The target is an Lrp/AsnC family transcriptional regulator from a Candidatus Woesearchaeota archaeon: MLKEKLGMDKKDVKIVSLFMQNPDISQTELADALSISQPSINARLRKLKRNGVLARATGIEFNRANMYMARVDFTAANPEKLLNELKLCSFFVNGFILSGSNNVSIMIVAHDLKKIESIIDKNLRHNEAVKNINMSVVVSAAKPFICEIDLEREHREECQNPGSCEDCKMHERIELK

The starting binder is a 69-residue minibinder: MDPRALFDESEFDPKDRRIFDRMEEVARRAREYLRQNPDPHPRVVEIYEKWFEGLAETLQERLEARRRQ

This is the structural model for those sequences.
Amino acid sequence: MLKEKLGMDKKDVKIVSLFMQNPDISQTELADALSISQPSINARLRKLKRNGVLARATGIEFNRANMYMARVDFTAANPEKLLNELKLCSFFVNGFILSGSNNVSIMIVAHDLKKIESIIDKNLRHNEAVKNINMSVVVSAAKPFICEIDLEREHREECQNPGSCEDCKMHERIELK
Amino acid sequence: MDPRALFDESEFDPKDRRIFDRMEEVARRAREYLRQNPDPHPRVVEIYEKWFEGLAETLQERLEARRRQ
């Protein structure tokens, strides 16, 4: 069972479930819900946080933001290298290496679709190591979808070299002290 | 939504051609969606319109920039 592979007993599973329902739940509330002491709750929380299984993220909720999001699937010759470059882009939400014929899927957000197309054009369509590009625009997400994006960079003028921020003259000029 | 009605292809460089081909693909997807959905979702219609418009703006800007040189 998954809980056994994660080193979790029944109380640990309940703790995680309660956090998923209420991320702001207190240790007192957890202790009451499980009918165990606060020291026991604290010990279990330290274990869960130390191994990284219990994680929190803060970001912009896509369904409530006035933004566009695209899913882009493609085949890349070196998917790890490409994703390591793309994850530096302020507009990059996440990407996945896949087992299928298209071995990469990425998610990009921006204030308009012209920006998204520019990013894809520059980083993927001009790249000979990338083939079979299929872009879809996300209409909505079935559950809240949290986008961890760099809002300070997203507010700047149009990025000249999205996805390759190391060479981006716009980001260099804006970020200089 | 017809890119051939908006642009004279004789002026295209390879990047212009790629943008134009993207416009044709977006229009084709939009037509297929509307064929399959007689009561279309307004958000989906809006997405296709904005997508096409953004590509058209990019292509028009590129053509105008070269005409001014």

All structures and binding changes here are computed predictions, not laboratory measurements.

## Mutant 1

How does the binder respond to K15→M in helix 1 and E57→R in helix 2?

The pair is computed to be unfavorable. M15 rests against target H126, as the lysine did. R57, however, replaces a salt bridge to target K114 with a nearby like charge, so repulsion is the likelier cause.

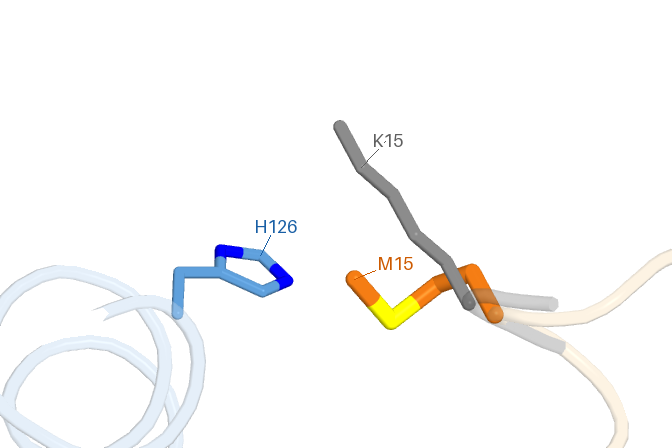
K15→M beside target H126, with the old side chain gray, the new one orange and target residues blue. Dashes in these pictures mark polar contacts in a single prediction; some don't hold up in repeat predictions, and the text doesn't count them.

## Mutant 2

What happens with K15→G and I19→V, both in helix 1?

This mutant is computed to be favorable and becomes the best design so far. G15 gives up the contact with target H126, and position 19 has no lasting target contact before or after. Binder R43 gains a hydrogen bond to the backbone of target V139, but the contacts do not clearly explain the improvement.

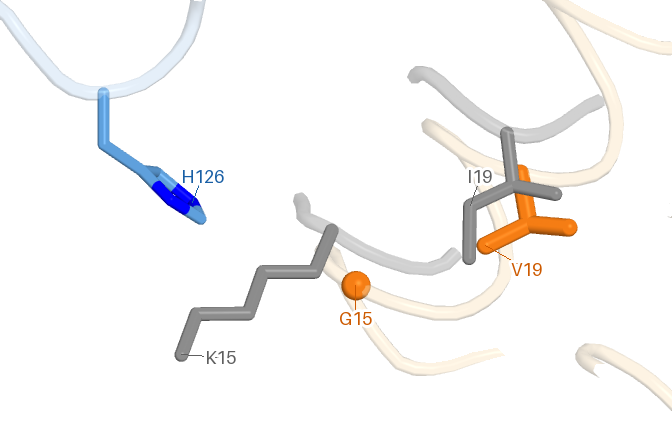
K15→G and I19→V, shown with target H126.

## Mutant 3

Keeping G15 and V19, what do R29→Y in helix 1 and L55→F in helix 2 do?

Together they are computed to be unfavorable. F55 still lies against target E117, but Y29 loses the arginine's hydrogen bonds to target N134 and the M135 backbone. Arginine's long reach and multiple donors probably suit this strand better. Binder R43 also loses its backbone bond.

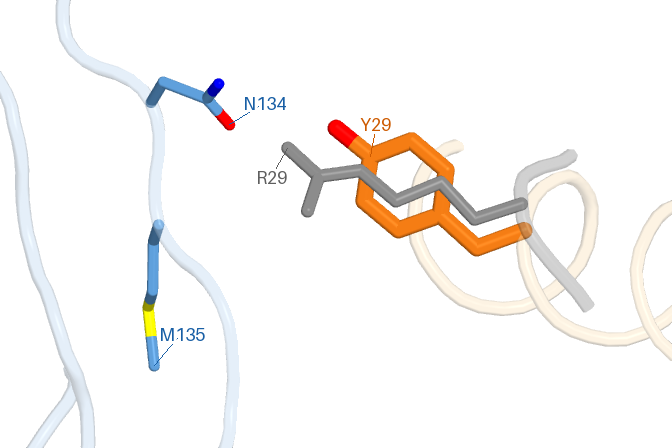
R29→Y near target N134 and M135.

## Mutant 4

How do K50→N and G54→D in helix 2 fare?

They are computed to be strongly unfavorable. N50 hydrogen-bonds to target Y68, which the lysine leaned on. G54 only grazed target K114, whereas D54 presses against it and bonds to the L113 backbone. It also brings negative charge near target D112, and repulsion or crowding may outweigh the new bonds.

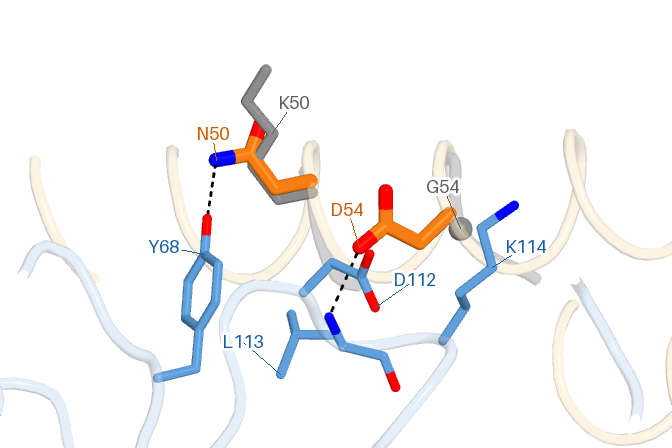
G54→D and K50→N with target Y68, D112, L113 and K114.

## Mutant 5

What is the effect of E46→A and E61→M in helix 2?

The effect is computed to be unfavorable. A46 gives up only a faint contact with target Y68. The uncharged M61 cannot keep the salt bridge to target K114, which looks like the greater loss.

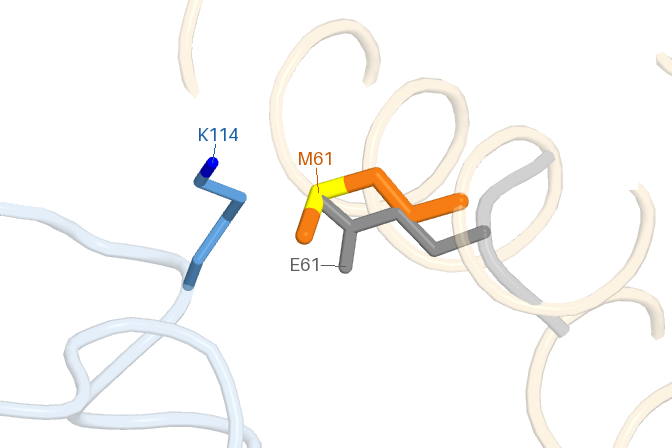
E61→M beside target K114.

## Mutant 6

What about A5→D and D8→N, in the binder's opening loop?

The change is computed to be roughly neutral and is not kept. Neither position holds a target contact before or after. Binder R43 loses its bond to the target V139 backbone, suggesting that this bond matters little.

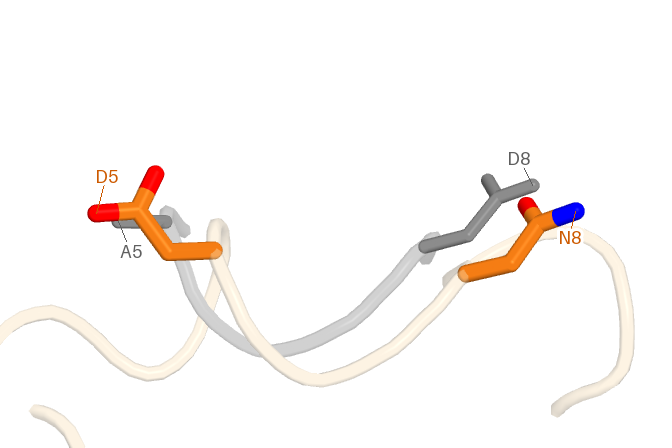
A5→D and D8→N, with no target residue close enough to draw.

## Mutant 7

How does helix 2 take E46→Q and I47→K?

This combination is computed to be highly unfavorable, and the model cannot place the binder reliably. E46 only brushed target Y68, but I47 sat against target V137 and V139. Putting a charge on those hydrophobic side chains is the probable problem.

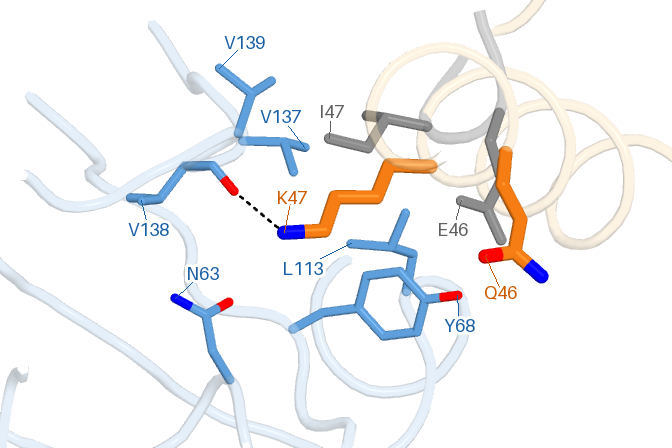
I47→K and E46→Q with target N63, Y68, L113 and V137 to V139.

## Mutant 8

What follows from R43→N and G54→Y in helix 2?

The result is computed to be very unfavorable, leaving the binding arrangement uncertain. R43 had hydrogen-bonded to target N63 and the V139 backbone, and asparagine is much shorter. Tyrosine may also be too large for the glycine's spot near target K114. Either mutation could be responsible.

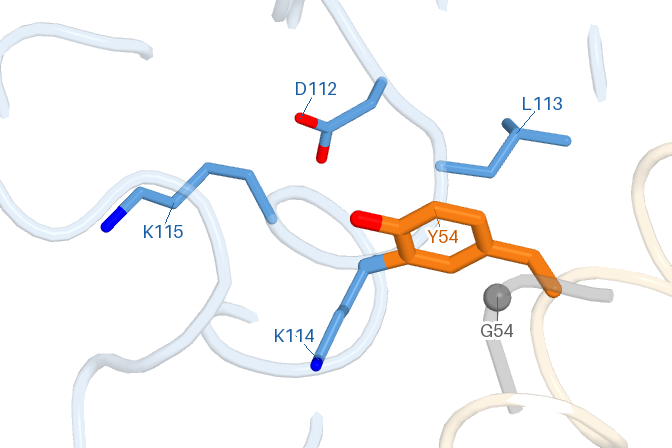
G54→Y with target D112, L113, K114 and K115.

## Mutant 9

How do R18→K and R22→K in helix 1 compare with the arginines?

The lysines are computed to be strongly unfavorable. K18 loses the hydrogen bond and packing with target H126. K22 loses the salt bridge to target E117 and the packing against R125, yet stays near R125's positive charge. Charge alone seems insufficient: arginine's flat tip can both bridge carboxylates and stack on another arginine.

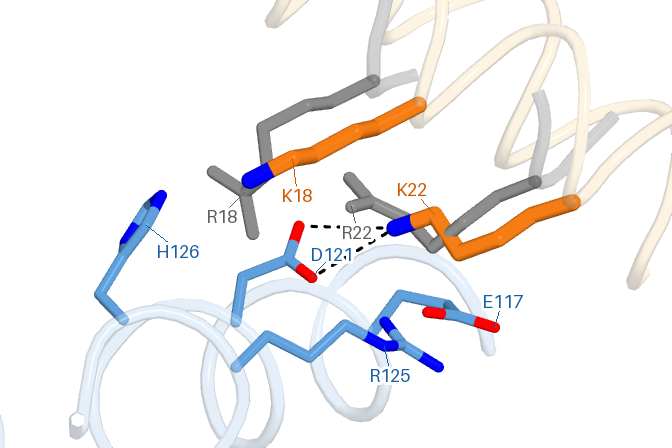
R22→K and R18→K with target E117, D121, R125 and H126.

## Mutant 10

What do V44→L and W51→R in helix 2 bring?

Their effect is computed to be severely unfavorable, with no dependable placement of the binder. V44 touched target V139, while W51 covered target L113, M135, V137 and E117 and hydrogen-bonded to E117. Arginine is probably a poor substitute for a broad ring on this largely nonpolar patch.

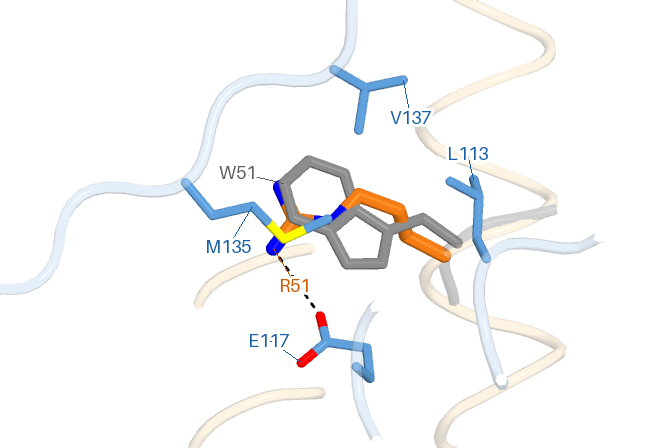
W51→R with target L113, E117, M135 and V137.

## Mutant 11

How does the binder handle R22→P in helix 1 with L55→R in helix 2?

This mutant is computed to be highly unfavorable, and its position on the target is unclear. Both original residues contacted target E117. Proline cannot form R22's salt bridge and tends to disrupt helices, though R55 may contribute too.

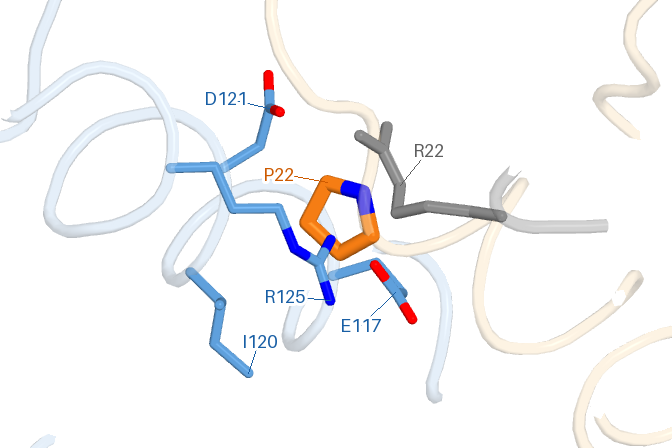
R22→P laid onto the earlier design's pose, with target E117, I120, D121 and R125.

## Mutant 12

What happens with R22→W in helix 1 and I47→L in helix 2?

These mutations are computed to be strongly unfavorable, again without a trustworthy complex. Tryptophan lacks the charge to pair with target E117. Leucine stays hydrophobic but branches differently, which might spoil the fit against target V137 and V139.

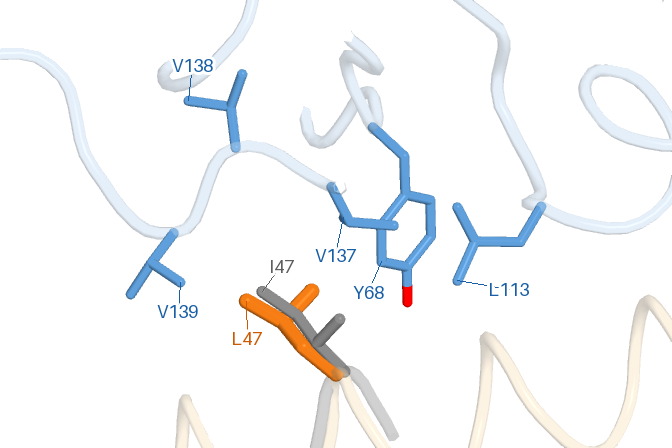
I47→L with target Y68, L113 and V137 to V139.

## Mutant 13

What comes of R18→S in helix 1 and H41→Q in the loop before helix 2?

The pair is computed to be favorable, and both mutations join the best design so far. S18 drops the contacts with target H126, while Q41 grazes target V139, where histidine had no steady contact. Binder I47 gains packing against target Y68, though R43 loses its backbone bond and W51 its packing against target E117.

These shifts do not clearly explain the gain. Since the H126 contacts appear dispensable, K22 is the likelier culprit in mutant 9.

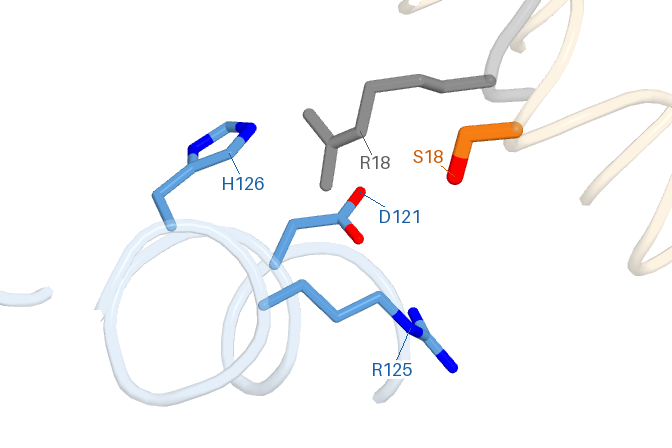
R18→S with target D121, R125 and H126.

## Mutant 14

With S18 and Q41 in place, how do L55→I and E57→L in helix 2 fare?

They are computed to be unfavorable. I55 keeps the contact with target E117, and binder W51 packs there again. L57 touches target K114 but cannot form a salt bridge, so, as in mutant 1, losing the negative charge probably costs the design.

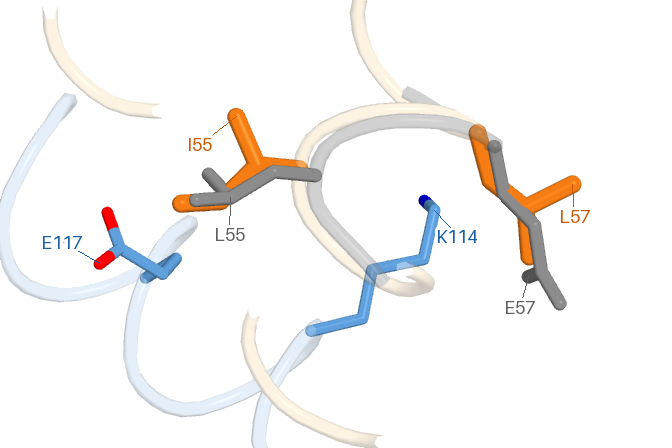
L55→I and E57→L with target K114 and E117.

## Mutant 15

What is the effect of R29→E in helix 1 and V44→L in helix 2?

This change is computed to be unfavorable. E29 loses the hydrogen bonds to target N134 and M135, a plausible cause, and binder R22 loses a salt bridge it had gained with target D121. L44 still meets target V139, which points to R51 as the main trouble in mutant 10.

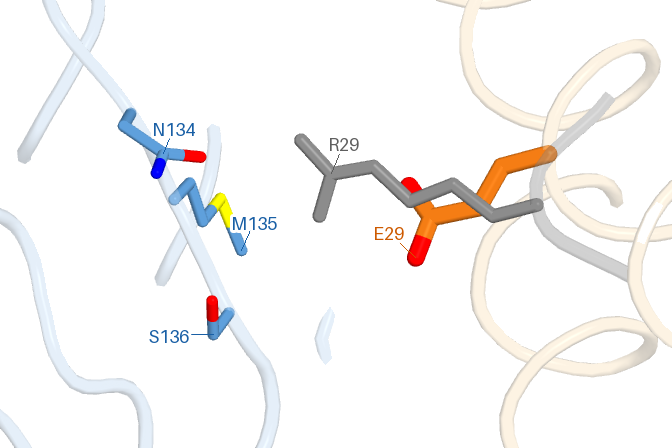
R29→E near target N134, M135 and S136.

## Mutant 16

How about R22→H in helix 1 and E61→S in helix 2?

The outcome is computed to be very unfavorable, with no reliable binding arrangement. R22 had paired with target E117 and D121, and E61 with target K114. Shorter, mostly uncharged replacements are unlikely to preserve those salt bridges.

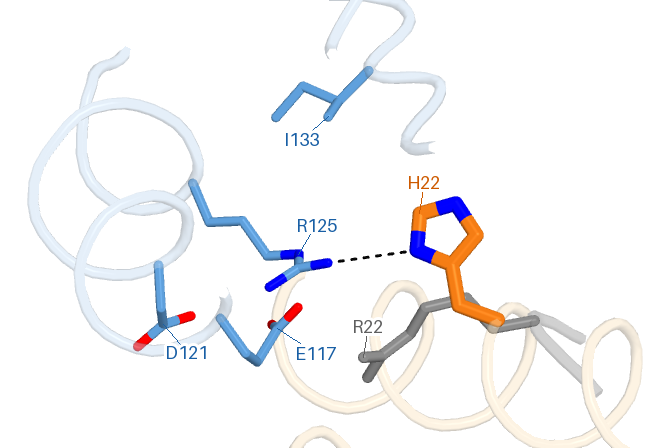
R22→H with target E117, D121, R125 and I133.

## Mutant 17

What do V44→Y and I47→W do in helix 2?

They are computed to be strongly unfavorable, and the model finds no convincing placement. V44 lay against target V139, and I47 against target Y68, V137 and V139. Two large rings probably overfill this space.

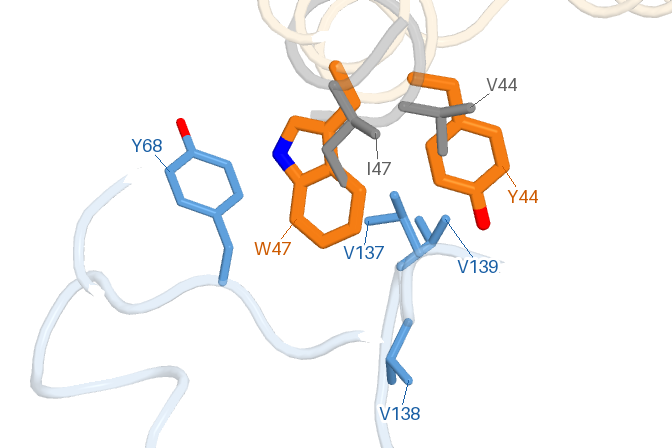
I47→W and V44→Y with target Y68 and V137 to V139.

## What the target wants

The best design overall is mutant 13, carrying K15→G, R18→S, I19→V and H41→Q: MDPRALFDESEFDPGDRSVFDRMEEVARRAREYLRQNPDPQPRVVEIYEKWFEGLAETLQERLEARRRQ

It is computed to be far more favorable than the start, with a confidently predicted interface.

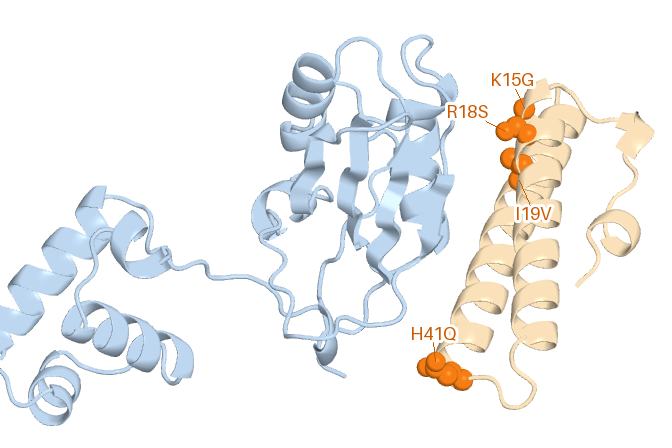
The final complex, with the target pale blue, the binder pale orange and mutated side chains as orange spheres.

Because mutations came in pairs, preferences at single positions are inferences. The predictions favor a hydrophobic center: binder W51 over target L113, M135 and V137, with compact, branched V44 and I47 along the target's Y68, V137 and V139. Binder K50 and L55 flank it, against target Y68 and E117.

Around that center, they favor arginine at binder position 22 for target E117 and D121, arginine at 29 for target N134 and the M135 backbone, and glutamates at 57 and 61 for target K114. Binder positions 15 and 18 can be small, as contact with target H126 seems unnecessary.

The predictions argue against replacing R22, even with lysine, putting charge at 47 or 51, crowding 44 and 47 with rings, enlarging G54, or removing the negative charges facing target K114.